# Minibinder variants against a NIPSNAP family protein

The target was a NIPSNAP family containing protein from Methanomicrobiales.

Target sequence: MKKESVDIRWVYQLRIYEVSPEKRDIFHNRFKNHALRIMKRYDFEIIALWESVSVVNFEFIYLLKWPDIATMELQWKLFLADEEWKEIKKKTIDETGEPVIRVTSRLLNDVDYSPDFNP

Starting binder sequence: SKKVEEQLLKNLKELEKKIKDYFTDKQIKYLKENKNDKKKVYDVLLPDPDFEYFYEIQLRELNGVRKSEGESELSFEEFFEKLYNYLKKNFL

The two are predicted to dock like this:
């Protein structure tokens, strides 16, 4: 038994986006220059960002940490309602179409033998 | 049950509202022109990561009520069937 019942039970959210190869740079620029800072407005805690290593399947992968599901859902609702973000998304779609072609999402709990994330 | 059906309608109306508020006029026109092609409707709506997350919220809420009423949960695909039929009848 690794945790007491009064401890915070973190929820991790893994999101995997399959991205059109021809729109890879458009996707990265939007995420890097806009999504990250706007997500920070709504207290998104991003643990890591990755790109899959594949010629055939380009995937962008990121891991979020939340204190609970209710907080996750509230902050996502606020992020998705952000007027600056909505305008940025609209611009991308109008100019090039949405770069993401498939979304996979997982909610995750720790296993008790998982290493701590390094600061 | 009656509570489940009321919740389903609430969630579908929220998704319709989000579609109207979120997608561009060009995308809405494409949806209307292709309303009889379920795959084309799907391919506008669910690859979009922001709409996809909002859709997940609606499904989770519905499945919470379904579980509380003793009904089986809907899959992602089953919920899309209900959304598609709703949109085709009421919006597209």
């Amino acid at each position: 038994m690794k945790k007491e019942s009064v401890d915070i039970r973190w929820v991790y959210q893994l999101r995997i986006y399959e991205v059109s190869p021809e729109k890879r740079d458009i996707f990265h620029n939007r995420f890097k220059n806009h999504a990250l800072r706007i997500m920070k407005r709504y207290d998104f805690e991003i643990i890591a960002l990755w790109e899959s290593v594949s010629v055939v399947n380009f995937e962008f992968i990121y891991l979020l940490k939340w204190p609970d599901i209710a907080t996750m859902e509230l902050q996502w609702k606020l992020f998705l309602a952000d007027e600056e973000w909505k305008e940025i998304k609209k611009k991308t779609i109008d100019e090039t179409g949405e770069p993401v072609i498939r979304v996979t999402s997982r909610l995750l709990n720790d296993v008790d033998y998982s290493p701590d994330f390094n600061p | 049950s009656k509570k489940v059906e009321e919740q389903l309608l609430k969630n579908l109306k929220e998704l319709e509202k989000k579609i109207k508020d979120y997608f561009t006029d060009k995308q809405i026109k494409y949806l209307k022109e292709n309303k009889n092609d379920k795959k084309k409707v799907y391919d506008v709506l669910l690859p979009d990561p922001d709409f996809e997350y909002f859709y997940e919220i609606q499904l989770r809420e519905l499945n919470g009520v379904r579980k509380s009423e003793g009904e089986s949960e809907l899959s992602f695909e089953e919920f899309f069937e209900k959304l598609y039929n709703y949109l085709k009848k009421n919006f597209l």

All structures were predicted, and every statement about binding was inferred from them rather than measured.

## Arg60Gln

Arg60, in helix 4 of the binder, formed a salt bridge with target Glu73. The variant with glutamine here ranked far worse than the starting sequence, which remained the working design. It could not be placed reliably on the target. Glutamine is polar but neutral, so the loss of the charge pair was a likely cause.

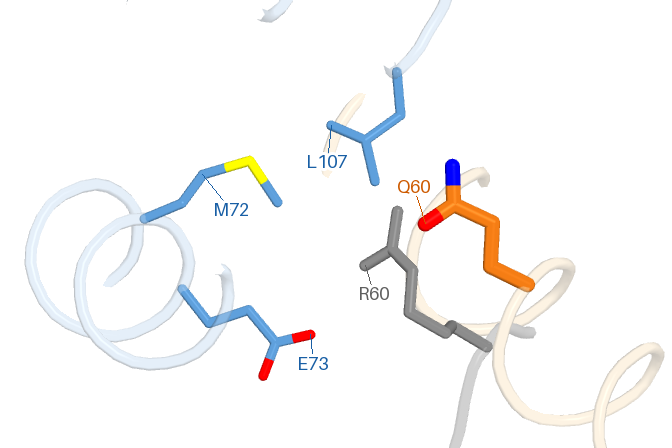
Arg60Gln, with the old side chain in gray, the new one in orange, and target Met72, Glu73 and Leu107 in blue. Throughout, dashed lines are the polar contacts of just the one model drawn; the description keeps to bonds found in a majority of the models.

## Lys18Leu

In binder helix 1, Lys18 only grazed target Leu80. Mutating it to leucine sharply reduced predicted binding and left the binder's position uncertain. Leucine might seem a natural partner for another leucine, and the marginal original contact did not explain so large a penalty.

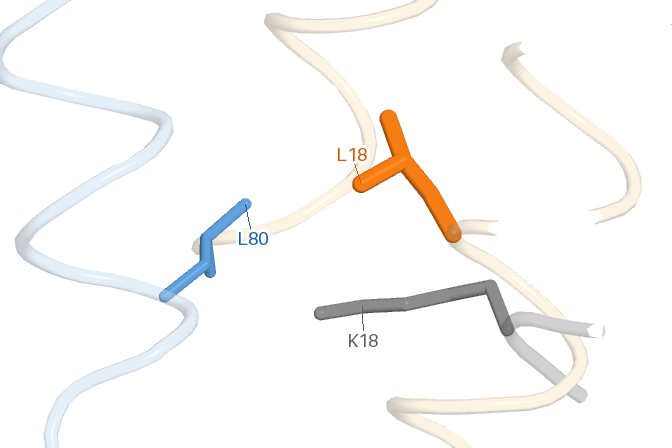
Lys18Leu beside target Leu80.

## Pro47Arg

Pro47, a binder loop residue resting against target Ile101, was changed to arginine. The calculation strongly disfavored this variant and gave no dependable complex. Proline restricts the backbone, and a flexible, charged replacement may have loosened the loop while offering little to the nonpolar isoleucine.

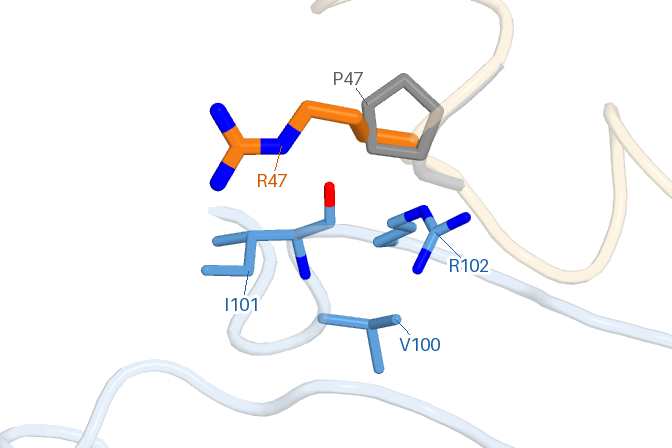
Pro47Arg overlaid on the working design's pose, with target Val100, Ile101 and Arg102.

## Arg60Lys

Lysine replaced binder Arg60, conserving the positive charge that paired with target Glu73. The variant ranked worse, and its placement was unresolved. The penalty was milder than with glutamine, suggesting that charge mattered but that arginine's longer reach and broad guanidinium group also contributed.

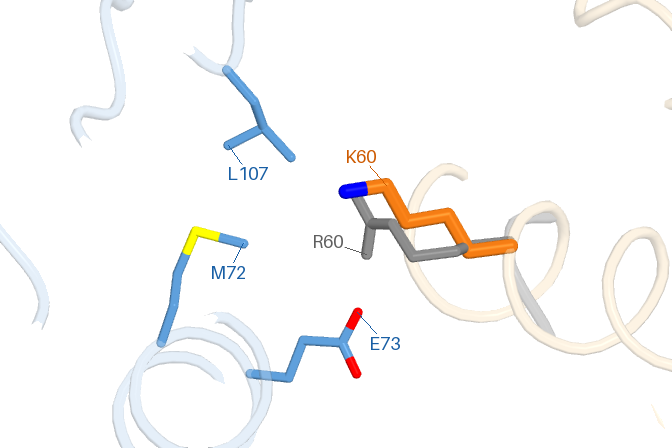
Arg60Lys superimposed on the working design's pose, with target Met72, Glu73 and Leu107.

## Leu46Ala

Leu46, in binder helix 3, made only glancing contact with target Val103. When it was shortened to alanine, predicted affinity decreased steeply, and no well-defined complex emerged. So slight a contact did not account for the result, although the leucine may have supported the binder's own fold.

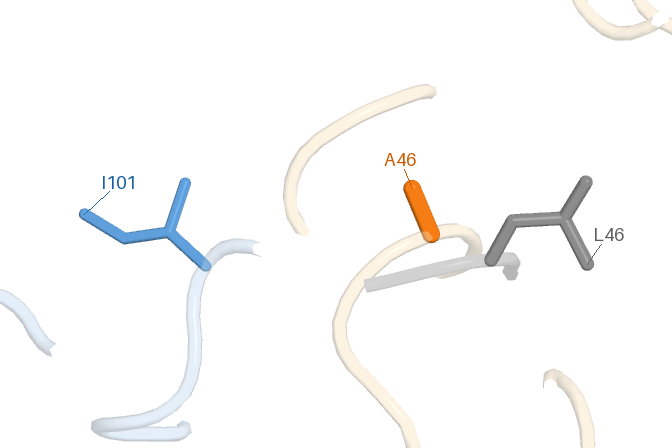
Leu46Ala near target Ile101.

## Tyr53Arg

Tyr53 projected from binder helix 4 onto target Arg15 and Trp76. An arginine at this position ranked worse than the working design, with no reliable binding arrangement. Although arginine can stack on tryptophan, its charge probably fitted poorly in a partly nonpolar site beside the target's own Arg15.

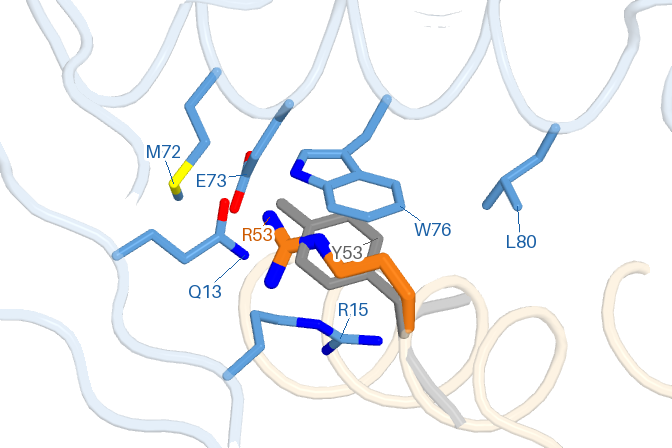
Tyr53Arg among target Arg15, Met72, Glu73, Trp76 and Leu80.

## Pro49Glu

Pro49, at the start of binder helix 4, lay against target Tyr17, Glu98, Val100 and Val103, and its backbone hydrogen-bonded to target Arg15. With glutamate in its place, predicted binding was greatly reduced. The new contacts could not be assigned with confidence, but a carboxylate would plausibly be costly to bury where the compact, nonpolar ring had fitted.

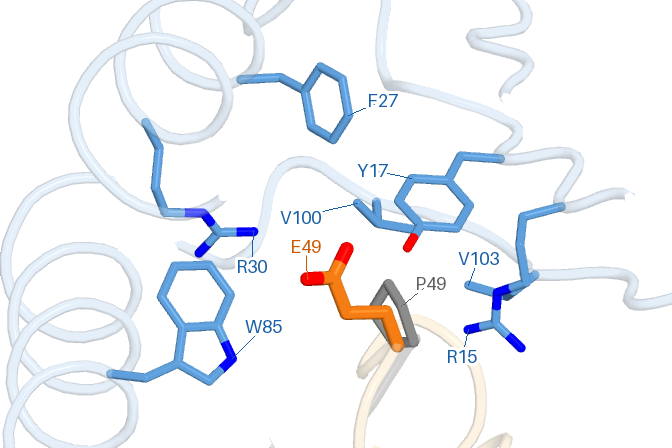
Pro49Glu with target Arg15, Tyr17, Val100 and Val103.

## Glu52His

Glu52 of binder helix 4, which formed a salt bridge with target Arg15 and touched target Val103, was mutated to histidine. This variant ranked far better and became the working design.

His52 gave up the salt bridge, but still lay against Val103 and now hydrogen-bonded to its backbone. Elsewhere, binder Tyr22 gained contact with target Lys86, and binder Thr24 with target Ile93. The imidazole ring may have suited the target strand by combining a flat packing surface with a hydrogen-bonding nitrogen. The distant gains suggested that the binder had also settled differently as a whole.

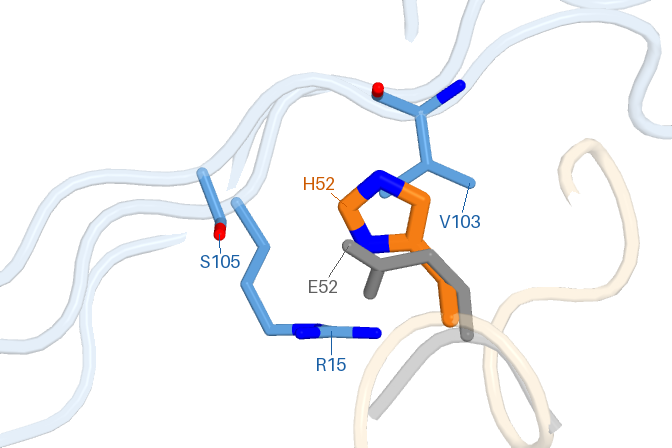
Glu52His beside target Arg15, Val103 and Ser105.

## Pro49Asp

In the new working design, binder Pro49 kept its backbone hydrogen bond to target Arg15 and nestled against target Tyr17, Val100 and Val103. Aspartate here was heavily disfavored by the calculation, and the binder had no clear placement. Aspartate often suits the start of a helix, but like glutamate it probably brought charge into a site that preferred a nonpolar ring.

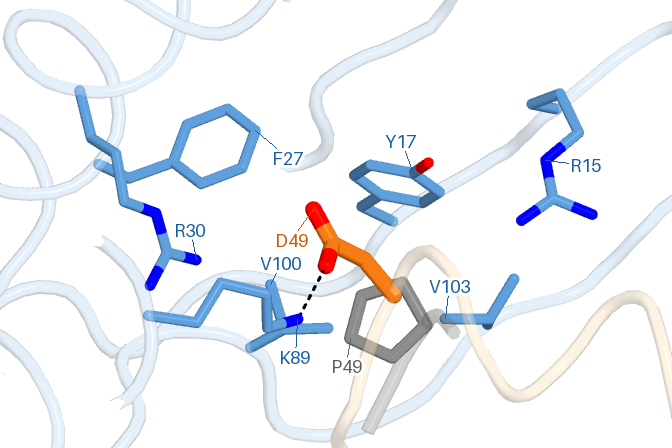
Pro49Asp among target Arg15, Tyr17, Val100 and Val103.

## Tyr53Glu

Glutamate was substituted for binder Tyr53, which now leaned on target Trp76. Predicted affinity decreased greatly, and the model gave no trustworthy interface. Since both a positive and a negative side chain had been disfavored here, the likely problem was charge of either sign against the tryptophan.

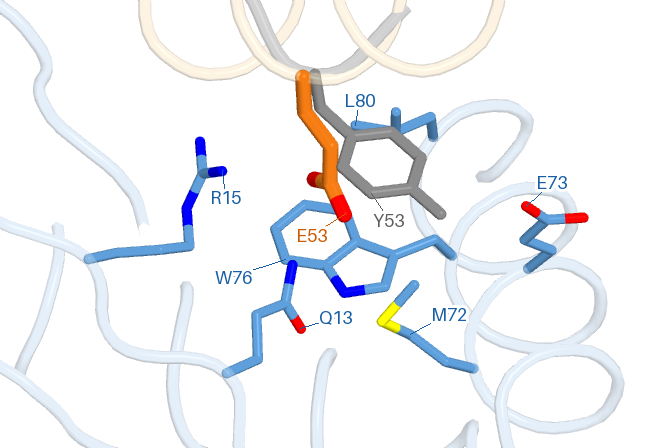
Tyr53Glu overlaid on the working design's pose, with target Arg15, Glu73 and Trp76.

## Glu56Lys

Glu56, in binder helix 4, was hydrogen-bonded to target Ser105. Reversing its charge with lysine produced a variant that ranked far worse and could not be positioned with confidence. Lysine cannot accept a hydrogen bond as a carboxylate does, and it may also have been repelled by nearby target Arg15.

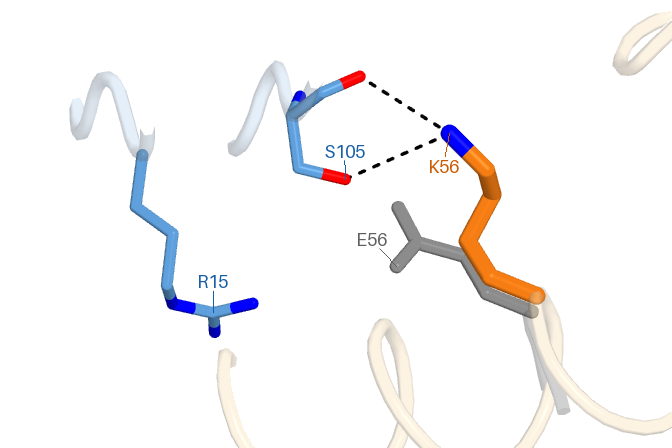
Glu56Lys near target Arg15 and Ser105.

## Asp50Val

Asp50, in binder helix 4, touched target Leu80 and Lys89, formed a salt bridge with that lysine, and hydrogen-bonded to target Trp85. Its mutation to valine severely reduced predicted binding, leaving no credible complex. Valine is similar in size but can make neither polar interaction, which probably explained the loss.

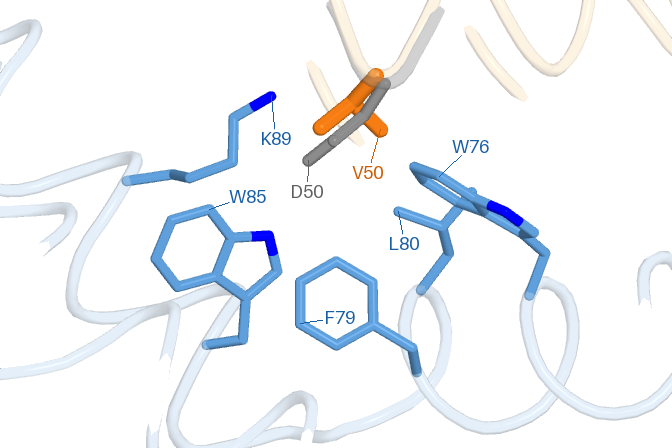
Asp50Val superimposed on the working design's pose, with target Leu80, Trp85 and Lys89.

## His52Trp

Binder His52, which contacted target Val103 and hydrogen-bonded to its backbone, was enlarged to tryptophan. The calculation strongly disfavored the change. Trp52 lay against target Val103 and Ser105, but the backbone hydrogen bond disappeared, as did the bond from binder Glu56 to Ser105. The bulkier ring seemed to gain surface contact at the expense of a precise fit along the strand.

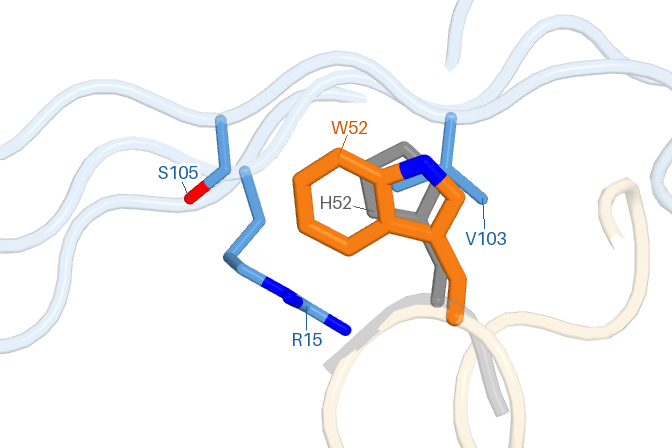
His52Trp with target Arg15, Val103 and Ser105.

## Pro47Val

Valine, a nonpolar residue of similar size, replaced binder Pro47 at its loop contact with target Ile101. The variant ranked far worse. Val47 still touched Ile101, and binder Tyr53 and Ile57 even gained contacts with target Met72 and Lys77, respectively. The contacts therefore did not explain the result. Taken with the arginine variant, it suggested that proline's main role was to shape the loop.

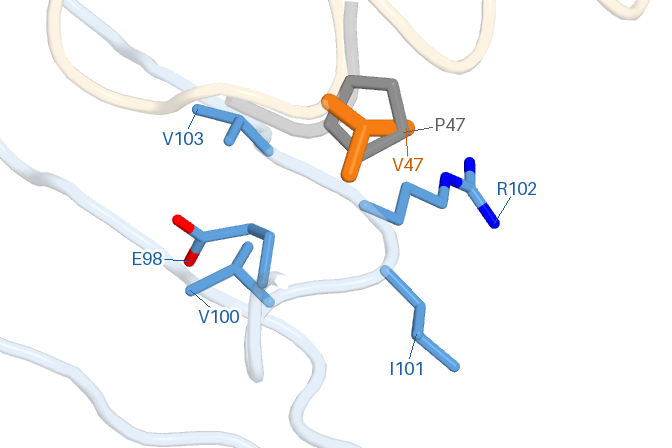
Pro47Val beside target Glu98, Val100, Ile101 and Val103.

## Tyr53Ala

Binder Tyr53, resting on target Trp76, was trimmed to alanine. Predicted affinity increased, and the mutation joined Glu52His in the working design.

Ala53 still reached Trp76. Binder Ile57 gained contact with target Lys77, while the hydrogen bond from binder Glu56 to target Ser105 was lost. The aromatic ring was thus dispensable. A small, helix-favoring residue may have let helix 4 sit more comfortably on the target, without the charge that arginine or glutamate had introduced.

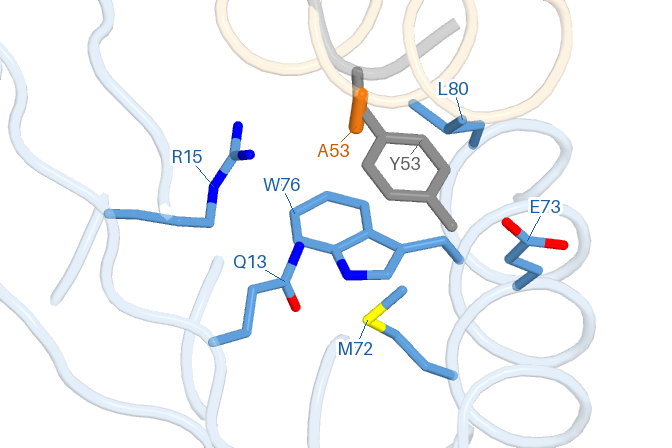
Tyr53Ala among target Arg15, Met72, Trp76 and Leu80.

## Asp50Ile

Isoleucine took the place of binder Asp50, which had retained its salt bridge with target Lys89, its hydrogen bond to target Trp85 and its packing against target Leu80 and Lys89. Predicted binding was much reduced, and the geometry of the complex became uncertain. As with valine, nonpolar surface near Leu80 apparently could not compensate for the missing carboxylate.

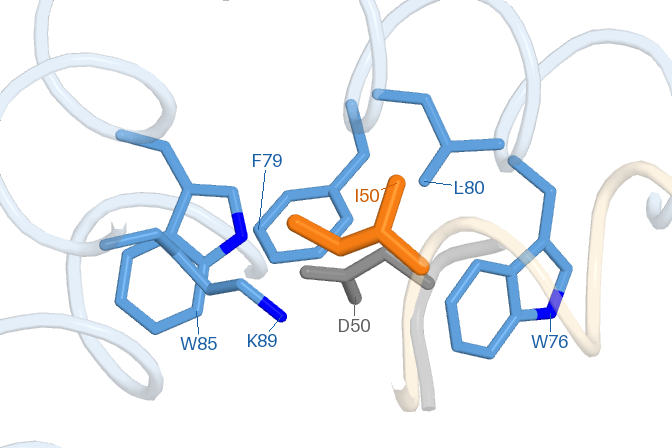
Asp50Ile overlaid on the working design's pose, with target Leu80, Trp85 and Lys89.

## Tyr22Asn

Tyr22, in binder helix 1, lay across target Leu80, Lys86 and Lys89. Its mutation to asparagine was favored by the calculation and carried into the working design.

Asn22 stayed in contact with Lys86 and hydrogen-bonded to the backbone of Leu80. Binder Thr24 now met target Asp94, binder Phe54 met target Lys77, and binder Glu56 regained its bond to target Ser105, although binder Asp21 lost a salt bridge with Lys86. The short amide probably helped by replacing a bulky contact with a directional one, but the accompanying shifts may also have contributed.

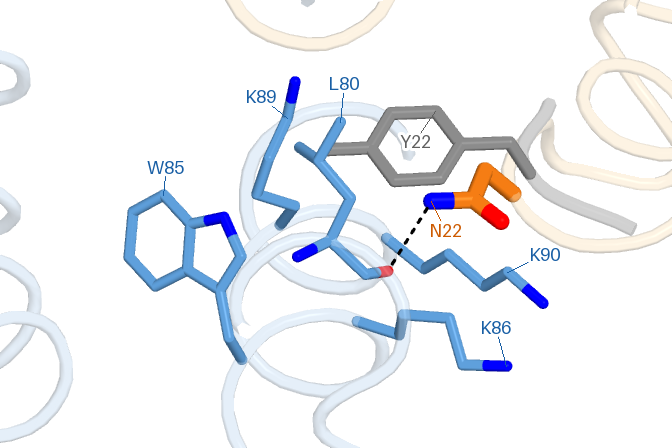
Tyr22Asn with target Leu80, Lys86 and Lys89.

## The final design

The best design combined Tyr22Asn, Glu52His and Tyr53Ala. It ranked far better than the starting sequence, and its interface was predicted with confidence.

Final binder sequence: SKKVEEQLLKNLKELEKKIKDNFTDKQIKYLKENKNDKKKVYDVLLPDPDFHAFYEIQLRELNGVRKSEGESELSFEEFFEKLYNYLKKNFL

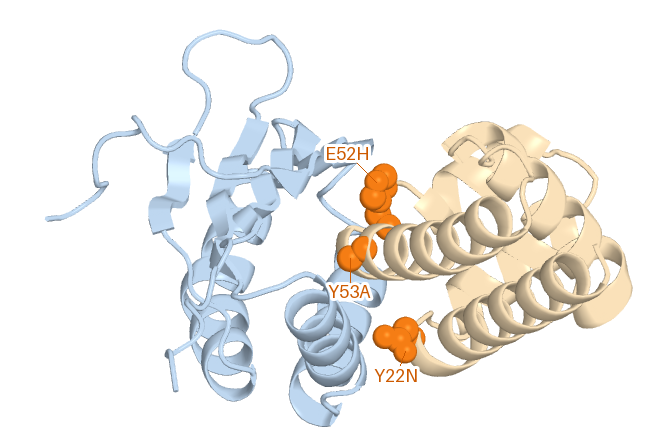
The final complex, with the target in pale blue, the binder in pale orange, and the side chains that differ from the start as orange spheres.

## What the predictions favored in a binder

Binder helix 4 carried most of the modelled interface, spanning the target's strands and helices. The predictions favored aspartate at binder position 50, paired with target Lys89 and Trp85, and arginine at position 60, paired with target Glu73. Glutamate was preferred to lysine at position 56, opposite target Ser105. Proline was favored both at position 47, against target Ile101, and at position 49, against target Tyr17, Val100 and Val103.

Elsewhere, side chains of modest size ranked best: alanine at binder position 53 against target Trp76, asparagine at position 22 by the backbone of target Leu80, and histidine at position 52 against target Val103. His52 kept its packing in the final model but not its backbone hydrogen bond, so its fit may have mattered more than that bond.

The changes to avoid, according to the calculation, were acidic residues at binder position 49, charge at 53, branched nonpolar residues at 50, tryptophan at 52, and even seemingly conservative replacements of Pro47 or Arg60. Binder Lys18 and Leu46 were also better retained, showing that a residue with little target contact was not necessarily free to change.